# Side-chain requirements of a nanobody against a Bartonella TusA family protein

A protein surface that mixes nonpolar and charged groups poses a double problem: a binder must cover the hydrocarbon closely without stranding a charge away from water. Here the surface was a largely helical face of a sulfurtransferase TusA family protein from an unclassified Bartonella, and the binder was a 124-residue nanobody. All structures were computed, and every effect on binding is a prediction drawn from them.

Target sequence: MAGFLKPIIYDLRGLKCPMPILKTARRLKNLASGDRLTILSDDPLAEQDFKDLCCKYHLKFDYHHRTGHIAFTIIVT

Starting nanobody: QVQLQESGGGLVQAGESLRLSCAASGGTFSNFFMGWFRQAPGKEREFVASINWNSGRTYAMDFVKGRFTISRDNSKNTLYLQMNSLKPEDTAVYYCAALVFSPSNLRLDEFDYWGQGTQVTVSS

The predicted pose of the binder on its target:
Amino acid sequence: MAGFLKPIIYDLRGLKCPMPILKTARRLKNLASGDRLTILSDDPLAEQDFKDLCCKYHLKFDYHHRTGHIAFTIIVT
Amino acid sequence: QVQLQESGGGLVQAGESLRLSCAASGGTFSNFFMGWFRQAPGKEREFVASINWNSGRTYAMDFVKGRFTISRDNSKNTLYLQMNSLKPEDTAVYYCAALVFSPSNLRLDEFDYWGQGTQVTVSS
């Protein structure tokens, strides 16, 4: 399974919107197809921005609510 | 390519209002976020307000909350900033910026599109 996915954790807790989505978009530019990016955010308004990004540009994603933050994973396709 | 042109700046007295406009044009336009930043002399550029172009959801910094309103007109690809109750500390060059995604694949553009700025000066 050459080119297997490598999870990358991007901790953006402490940042208020729109900074989490802006930094996420910038980070994605440097990733290759098949990479997974997991963003940590504690601003409750950021979740919808991540969903909007993924839906508009047809990116696969999942997320899990943790104590005090969300872990939002985007799969670069 | 996207081009952004600000207008509406000027010299006003404290307590007065201005409305800034930012017209977006050029290329295939696929705007995700647009926003306003400002830079006072000798200071770093700072975020003022933004809007998610698709959802219409807005964000503004506390220092302008209740005084500035960001809005958009989708039919004209134009972003607005209504600035009320202006104070001398609002004096700055105001910049429009856009976050756009490439239509060709997963390559995404950052805030690479900036206007040239429009001066707002508020006298006491």
């Amino acid at each position: 399974m050459a080119g297997f996915l490598k999870p990358i954790i991007y901790d953006l807790r402490g940042l208020k919107c729109p900074m989490p989505i802006l930094k996420t978009a910038r980070r994605l530019k440097n990733l290759a197809s098949g990479d997974r990016l997991t963003i940590l955010s504690d601003d409750p308004l950021a979740e919808q921005d991540f969903k909007d990004l993924c839906c508009k540009y047809h990116l696969k994603f999942d997320y899990h609510h943790r104590t005090g933050h969300i872990a939002f994973t985007i799969i670069v396709t | 390519q996207v081009q952004l042109q600000e207008s509406g700046g000027g010299l006003v007295q404290a307590g007065e209002s201005l409305r800034l406009s930012c017209a977006a044009s050029g290329g295939t336009f696929s705007n995700f976020f647009m926003g306003w930043f400002r830079q006072a002399p000798g200071k770093e550029r700072e975020f003022v307000a933004s809007i998610n172009w698709n959802s219409g959801r807005t964000y503004a910094m506390d220092f302008v909350k209740g005084r500035f309103t960001i809005s958009r007109d989708n039919s004209k690809n134009t972003l607005y900033l209504q600035m009320n109750s202006l104070k001398p500390e609002d004096t700055a060059v105001y910049y429009c910026a856009a976050l756009v995604f490439s239509p060709s694949n997963l390559r995404l553009d950052e805030f690479d599109y900036w206007g040239q700025g429009t001066q707002v000066t508020v006298s006491s």

Residues are numbered sequentially along each chain, not by an antibody scheme. Substitutions always refer to the binder, and each mutant was built on, and compared with, the best design so far.

## N52Y/F101K/L106Y

The starting design had no reliable pose, so Asn52 in CDR2 and Phe101 and Leu106 in CDR3 had no assignable partners. Against that design, the predicted advantage did not go to the mutant, which ranked lower. Two added aromatic rings and a lysine left the pose unresolved.

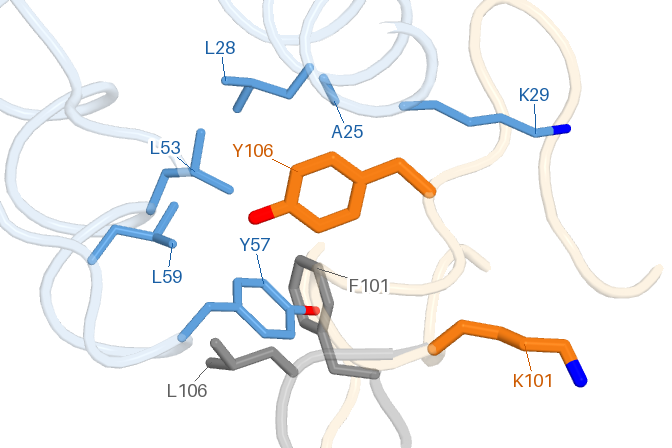
L106Y and F101K near target Ala25, Lys29 and Tyr57, with the old binder overlaid on the new pose; old side chains are gray, new ones orange and target residues blue. In every panel, a dashed line is a polar contact in that particular model; a bond that most other predictions lack is treated as absent in the text.

## F33Y/L99I/F111Y

Phe33 in CDR1 and Leu99 and Phe111 in CDR3 likewise had no known contacts. With two hydroxyls added and a branch moved, predicted binding went down. No dependable pose emerged to explain why.

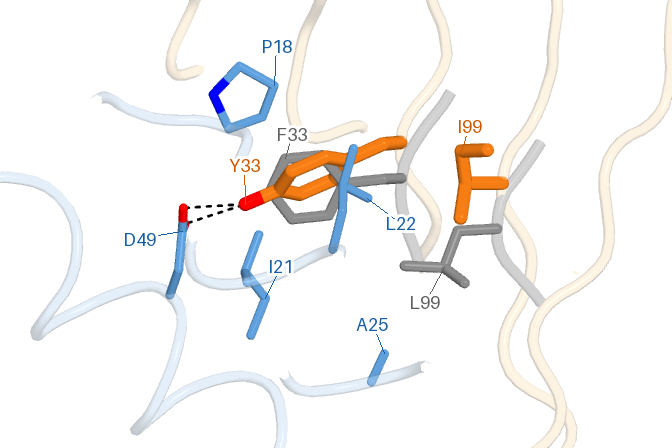
F33Y and L99I with target Pro18, Ile21 and Leu22.

## F32V/N54E/R57K

Phe32 in CDR1 and Asn54 and Arg57 in CDR2 were also without defined partners. These substitutions probably impaired binding, according to the prediction. The mutant still could not be placed with confidence.

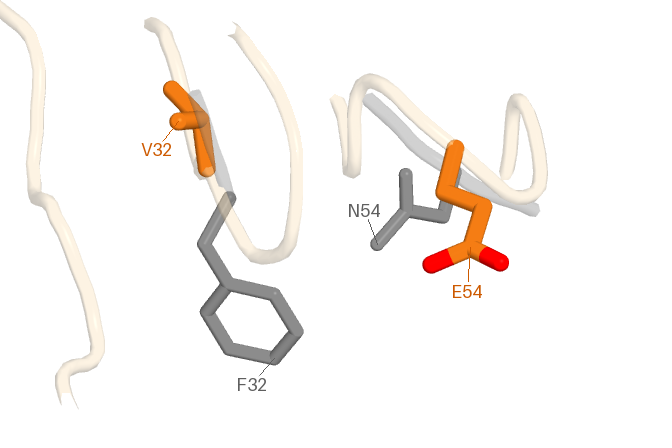
F32V and N54E, with the old binder overlaid on the new pose and no target residue near enough to draw.

## F33M/S55R/L99F

Phe33, Ser55 in CDR2 and Leu99 had no established contacts. Modelled binding after their replacement was improved, and this mutant became the best design so far.

A defined pose appeared. Met33 lay against target Pro18, Ile21 and Leu22, and Phe99 against Leu22 and Arg26, while Arg55 found no steady partner. A flexible thioether beside a flat ring plausibly suited this nonpolar patch, although no substitution was tested alone.

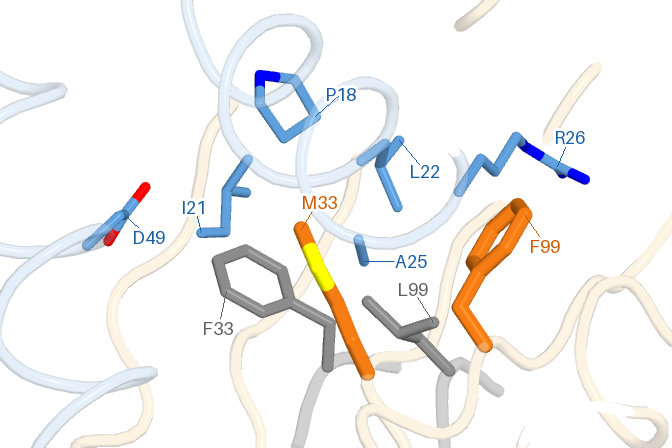
F33M and L99F with target Pro18, Ile21, Leu22 and Arg26.

## F101V/P103F/L108I

In CDR3, Phe101 covered target Ile21, Ala25, Leu53 and Tyr57, and its backbone hydrogen-bonded to that tyrosine. Pro103 rested on target Tyr57 and Leu59, and Leu108 grazed Lys29. The mutant was predicted to bind worse and was dropped. Its pose became uncertain, perhaps because valine filled less space or the loop missed proline's rigidity.

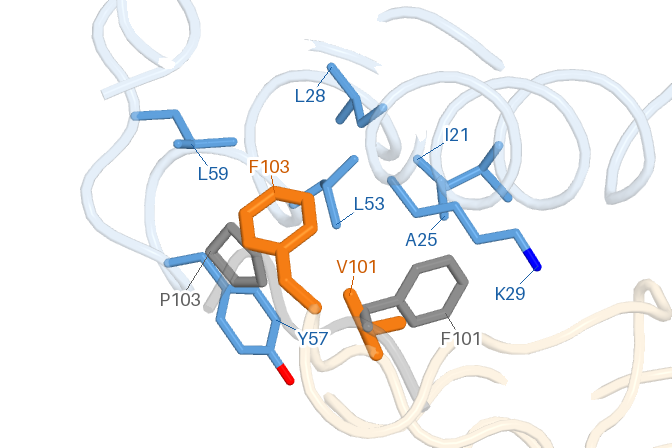
F101V and P103F with target Ile21, Ala25, Leu53, Tyr57 and Leu59.

## N54S/D112E

Asn54 had no steady contact, whereas Asp112 in CDR3 formed a salt bridge with target Arg26. So altered, the binder was expected to bind less readily. No reliable pose remained, a result the earlier contacts did not explain, since glutamate preserved the charge.

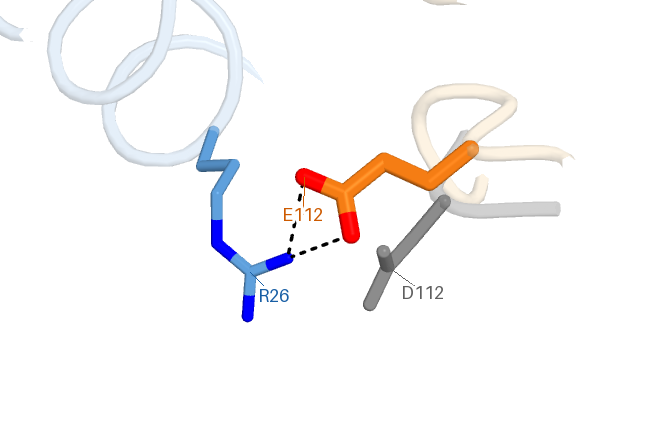
D112E with target Arg26.

## V100S/F101L/D112E

Val100 in CDR3 lacked a steady partner, Phe101 covered the patch around target Ala25 and Leu53, and Asp112 paired with Arg26. Against the best design so far, a large predicted advantage went to the mutant, and all three substitutions were carried forward.

Ser100 brushed target Lys29, Leu101 packed against Ala25 and Leu53, and Glu112 kept the salt bridge. Binder Ser102 gained a backbone hydrogen bond to Lys29 and contact with Tyr57, and Phe111 reached Leu22. Smaller side chains may have let CDR3 settle more closely. D112E had also appeared in a losing mutant, so it could not be credited alone.

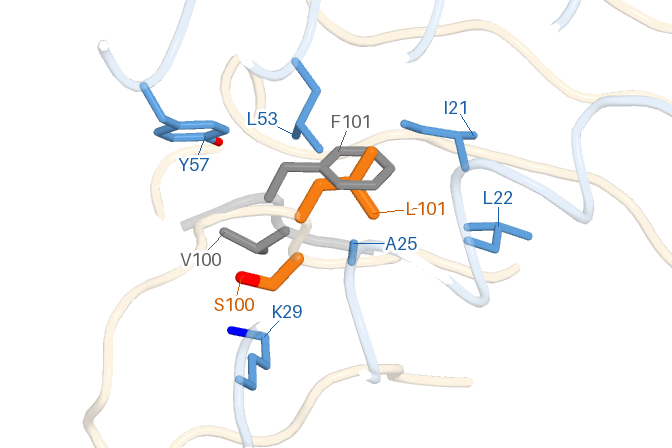
F101L and V100S with target Ala25, Lys29, Leu53 and Tyr57.

## S100L/L101I/F111R

Ser100 brushed target Lys29, Leu101 touched Ala25 and Leu53, and Phe111 spanned Leu22, Ala25, Arg26 and Lys29. With these substitutions, computed binding fell sharply.

Leu100 found no steady partner, and Ile101 moved to target Leu22, with a backbone hydrogen bond to Tyr57. Arg111 put a positive charge near Lys29, so repulsion probably compounded the loss of the ring.

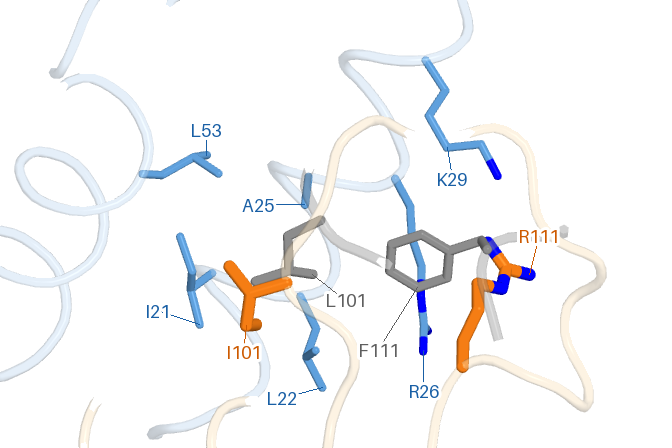
L101I and F111R with target Leu22, Ala25, Arg26 and Lys29.

## Y59I/S104A

Binder Tyr59 in CDR2 lay against target Cys17, Pro18, Leu45 and Asp49, hydrogen-bonding to the last; Ser104 in CDR3 only skimmed Lys29. The pair was predicted to impair binding severely.

Ala104 still skimmed Lys29, but Ile59 retained only Cys17. The likelier cause was therefore the loss of tyrosine, which supplied both a broad face and a hydroxyl for the carboxylate.

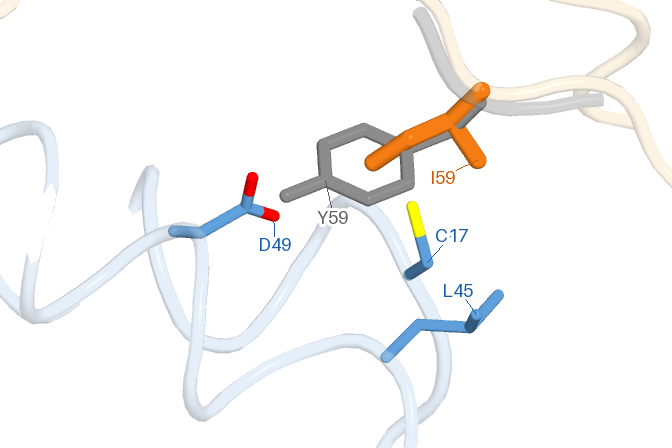
Y59I with target Cys17, Leu45 and Asp49, the old binder overlaid on the new pose.

## P103Q/F111I

Pro103 sat on target Tyr57 and Leu59, and Phe111 on the helix from Leu22 to Lys29. Modelled binding afterwards was greatly reduced. The pose became uncertain, possibly because glutamine loosened the loop while isoleucine covered less of the helix.

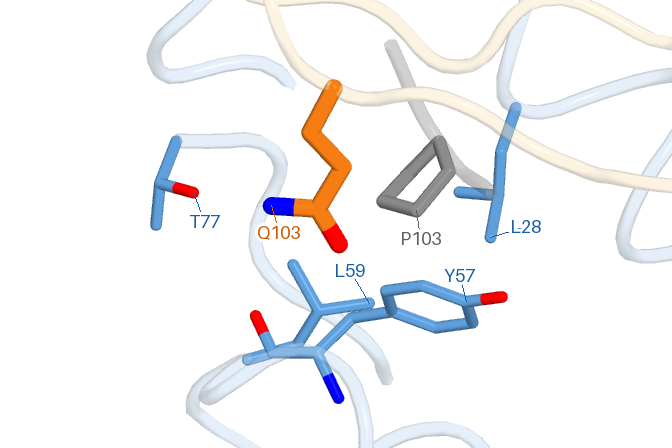
P103Q with target Leu28, Tyr57 and Leu59, the mutant overlaid on the earlier pose.

## R57F/Y59F

Binder Arg57 formed a salt bridge with target Asp49, hydrogen-bonded to the Leu45 backbone and touched Gln48; Tyr59 also hydrogen-bonded to Asp49. The mutant was predicted to bind far worse and was set aside. It had no dependable pose. Phenylalanine side chains cannot donate hydrogen bonds, so Asp49 presumably lost both partners.

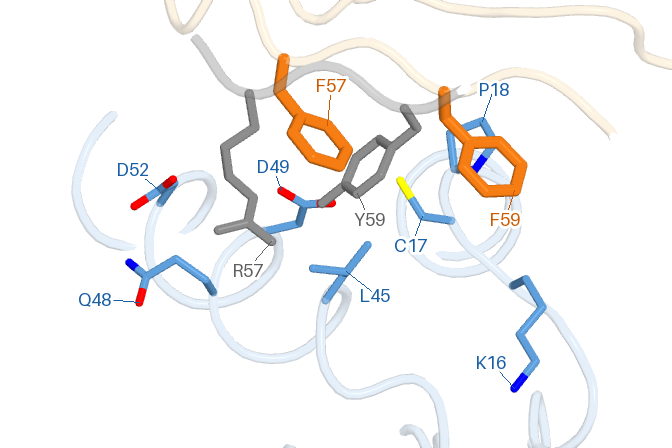
Y59F and R57F with target Pro18, Leu45, Gln48 and Asp49.

## N31I/S50T/F111G

Asn31 in CDR1 hydrogen-bonded to target Lys56, Ser50 in CDR2 grazed Pro18, and Phe111 covered its helical patch. The resulting binder was expected to bind much less readily.

The pose shifted. Ile31 and Thr50 made only glancing contacts, and Gly111 made no steady one. The backbones of binder Phe29 and Ser30 gained hydrogen bonds to target Lys56 and Tyr57, but Met33 left Pro18 and Leu22. The lost packing apparently outweighed the new bonds.

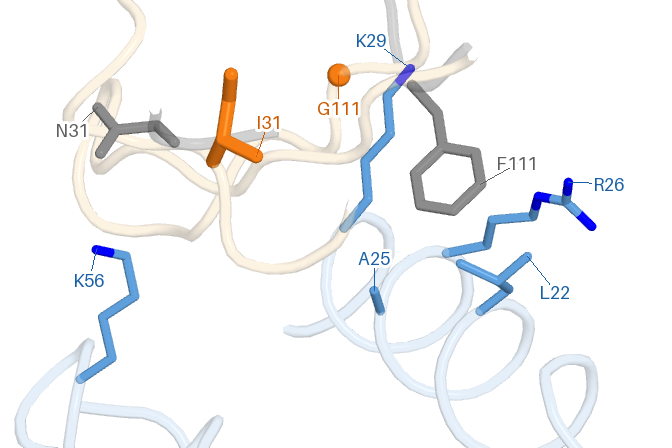
F111G and N31I with target Leu22, Ala25, Arg26, Lys29 and Lys56.

## R57K/L101F/F111T

Binder Arg57 paired with target Asp49, Leu101 touched Ala25 and Leu53, and Phe111 lay along the Leu22 helix. The predicted comparison went heavily to the best design so far, and the mutant had no reliable pose. Phe101 had been compatible with a pose earlier, so suspicion fell more on the small, polar Thr111 and on lysine's more limited hydrogen bonding.

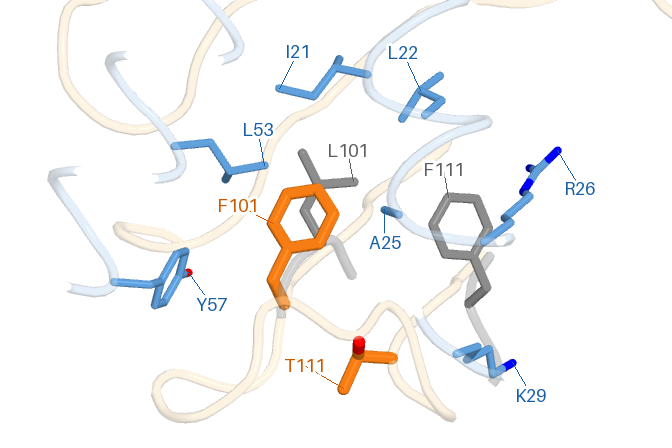
L101F and F111T with target Leu22, Ala25, Arg26 and Leu53.

## N31I/E110Q

Asn31 hydrogen-bonded to target Lys56, and Glu110 in CDR3 had no steady contact. With both replaced, predicted binding went up, and the mutant became the best design so far.

The pose shifted, and neutral Gln110 lay across target Ala25, Arg26 and Lys29. The backbones of binder Phe29 and Ile31 bonded to Lys56, and that of Ser30 to Tyr57, while Trp53 lost its contacts with target Asp52, Leu53 and Lys56. Similar CDR1 bonds had accompanied N31I before, suggesting that it promoted the shift; this time Phe111 was retained and Gln110 added packing.

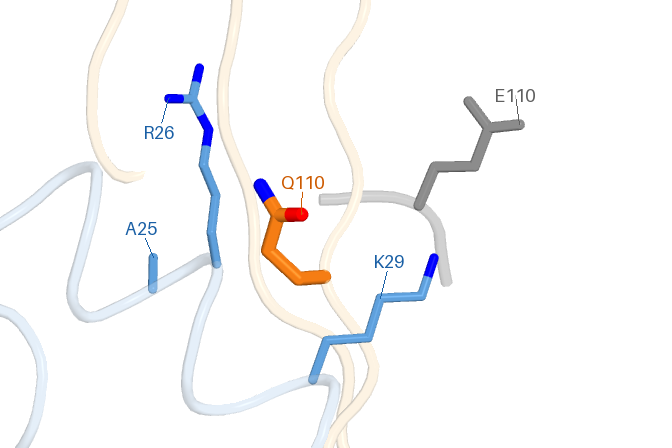
E110Q with target Ala25, Arg26 and Lys29, the old binder overlaid on the new pose.

## I31V/L101F/L108F

Ile31 bonded to target Lys56 through its backbone, Leu101 touched Ala25, Leu53 and Tyr57, and Leu108 now nestled among Leu28, Leu59 and Val76. The prediction was that these substitutions impaired binding.

Phe101 reproduced leucine's contacts, but Val31 barely reached Lys56. Phe108 kept target Leu59 and traded Leu28 and Val76 for Lys29, while Gln110 left Ala25 and Arg26. The ring at 108 may have fitted that nonpolar cluster poorly.

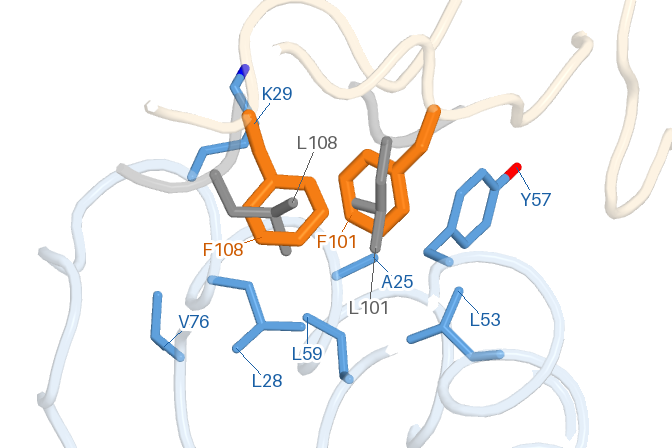
L101F and L108F with target Ala25, Leu28, Tyr57, Leu59 and Val76.

## F32I/M33L/L108F

Phe32 spanned target Ala25, Leu53, Lys56 and Tyr57, Met33 covered Pro18 and Leu22, and Leu108 occupied the Leu28 cluster. Computed binding after these substitutions was much reduced.

Leu33 preserved methionine's contacts, but Ile32 held only Leu53 and Tyr57, and Phe108 had no steady partner. Poorer filling at 32 and 108 was the likely cause.

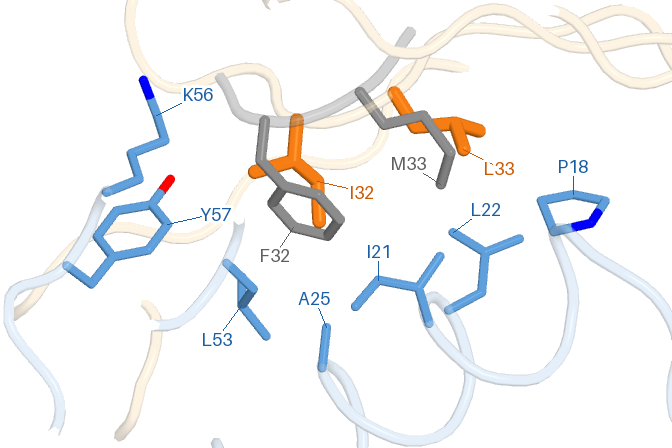
F32I and M33L with target Pro18, Leu22, Leu53 and Tyr57.

## F32R/S50A/R55L

Phe32 bridged target Ala25 and Tyr57, Ser50 grazed Pro18, and Arg55 now touched Gln48 and formed a salt bridge with Asp52. The mutant was predicted to bind far worse and was discarded. No reliable pose survived, plausibly because a positive charge entered a largely nonpolar patch beside target Lys56 while Asp52 lost its counterion.

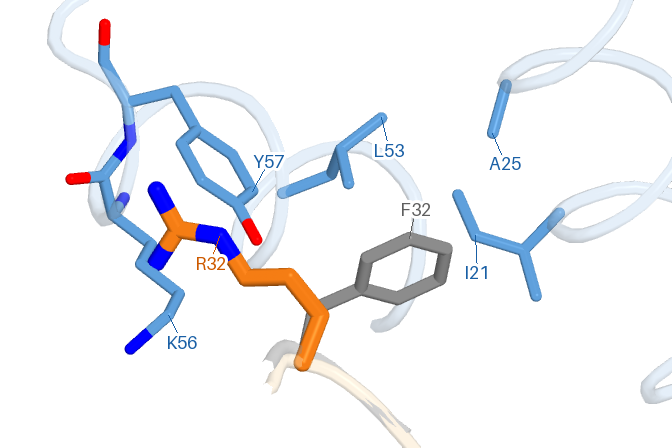
F32R with target Ala25, Leu53, Lys56 and Tyr57, the mutant overlaid on the earlier pose.

## F32L/S100A

Phe32 made the same broad contact, whereas Ser100 only brushed target Tyr57. The altered binder was expected to bind far less readily.

Ala100 still brushed Tyr57, but Leu32 kept only Leu53 and Lys56, and binder Leu101, Leu108 and Gln110 each lost some packing. The ring at 32 may thus have helped seat CDR3, although a role for the serine hydroxyl was not excluded.

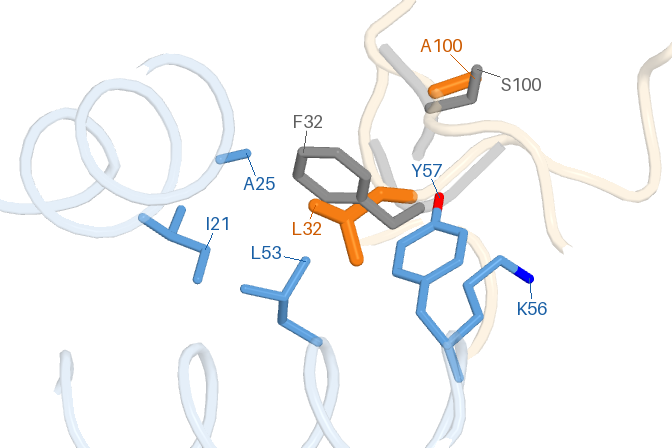
F32L and S100A with target Ala25, Leu53, Lys56 and Tyr57.

## R55K/Y59E/F99L

Arg55 paired with target Asp52, Tyr59 hydrogen-bonded to Asp49, and Phe99 rested on Leu22. The best design so far held a large predicted advantage over this mutant, whose pose was uncertain. Glu59 would have brought a carboxylate toward Asp49, and that repulsion may have added to the loss of two rings.

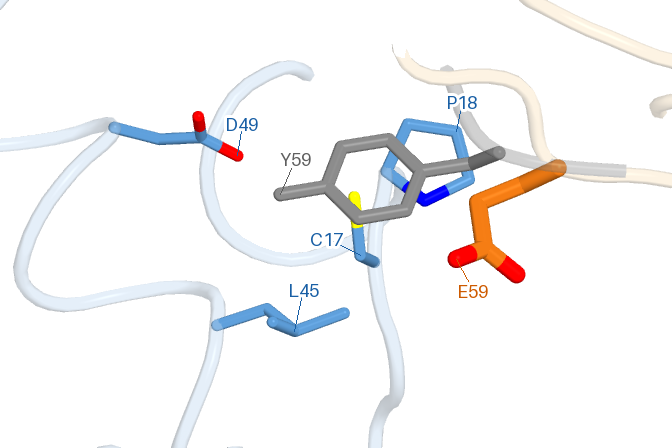
Y59E with target Cys17, Pro18, Leu45 and Asp49.

## The final design and its interface

The best design overall carried N31I/F33M/S55R/L99F/V100S/F101L/E110Q/D112E. It had a confidently modelled interface and was predicted to bind far better than the starting nanobody.

Final nanobody: QVQLQESGGGLVQAGESLRLSCAASGGTFSIFMMGWFRQAPGKEREFVASINWNRGRTYAMDFVKGRFTISRDNSKNTLYLQMNSLKPEDTAVYYCAAFSLSPSNLRLDQFEYWGQGTQVTVSS

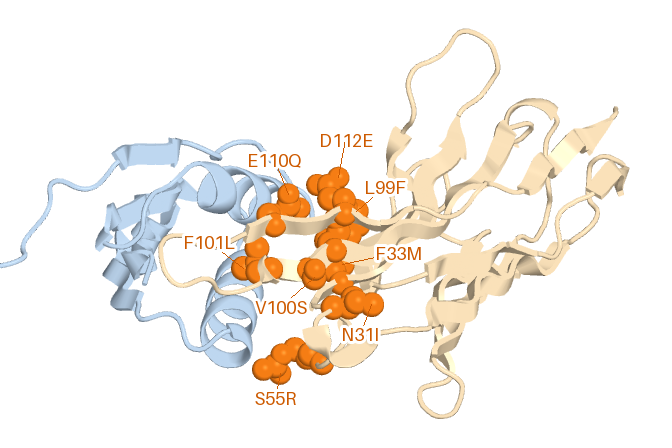
The final complex, with the target pale blue, the binder pale orange and side chains that differ from the start as orange spheres.

Because substitutions came in groups, preferences at single positions remained inferences. The predictions favored a nonpolar core: an aromatic Phe32 and a leucine at 101 over target Ala25, Leu53 and Tyr57, Met33 and Phe99 around Leu22, and Leu108 against Leu28, Leu59 and Val76.

Around that core they favored matched polar groups. Binder Arg55 met target Asp52, binder Arg57 and Tyr59 shared Asp49, and Glu112 paired with Arg26. Neutral Gln110 lay across Arg26 and Lys29, and the CDR1 backbone bonded to target Lys56 and Tyr57.

The predictions argued against replacing Phe32, Tyr59, Pro103 or Phe111, although the last two were not among the final pose's main contacts. They also disfavored a ring at 108, removing the hydrogen-bond donors around target Asp49, and placing like charges near target Lys29 or Asp49.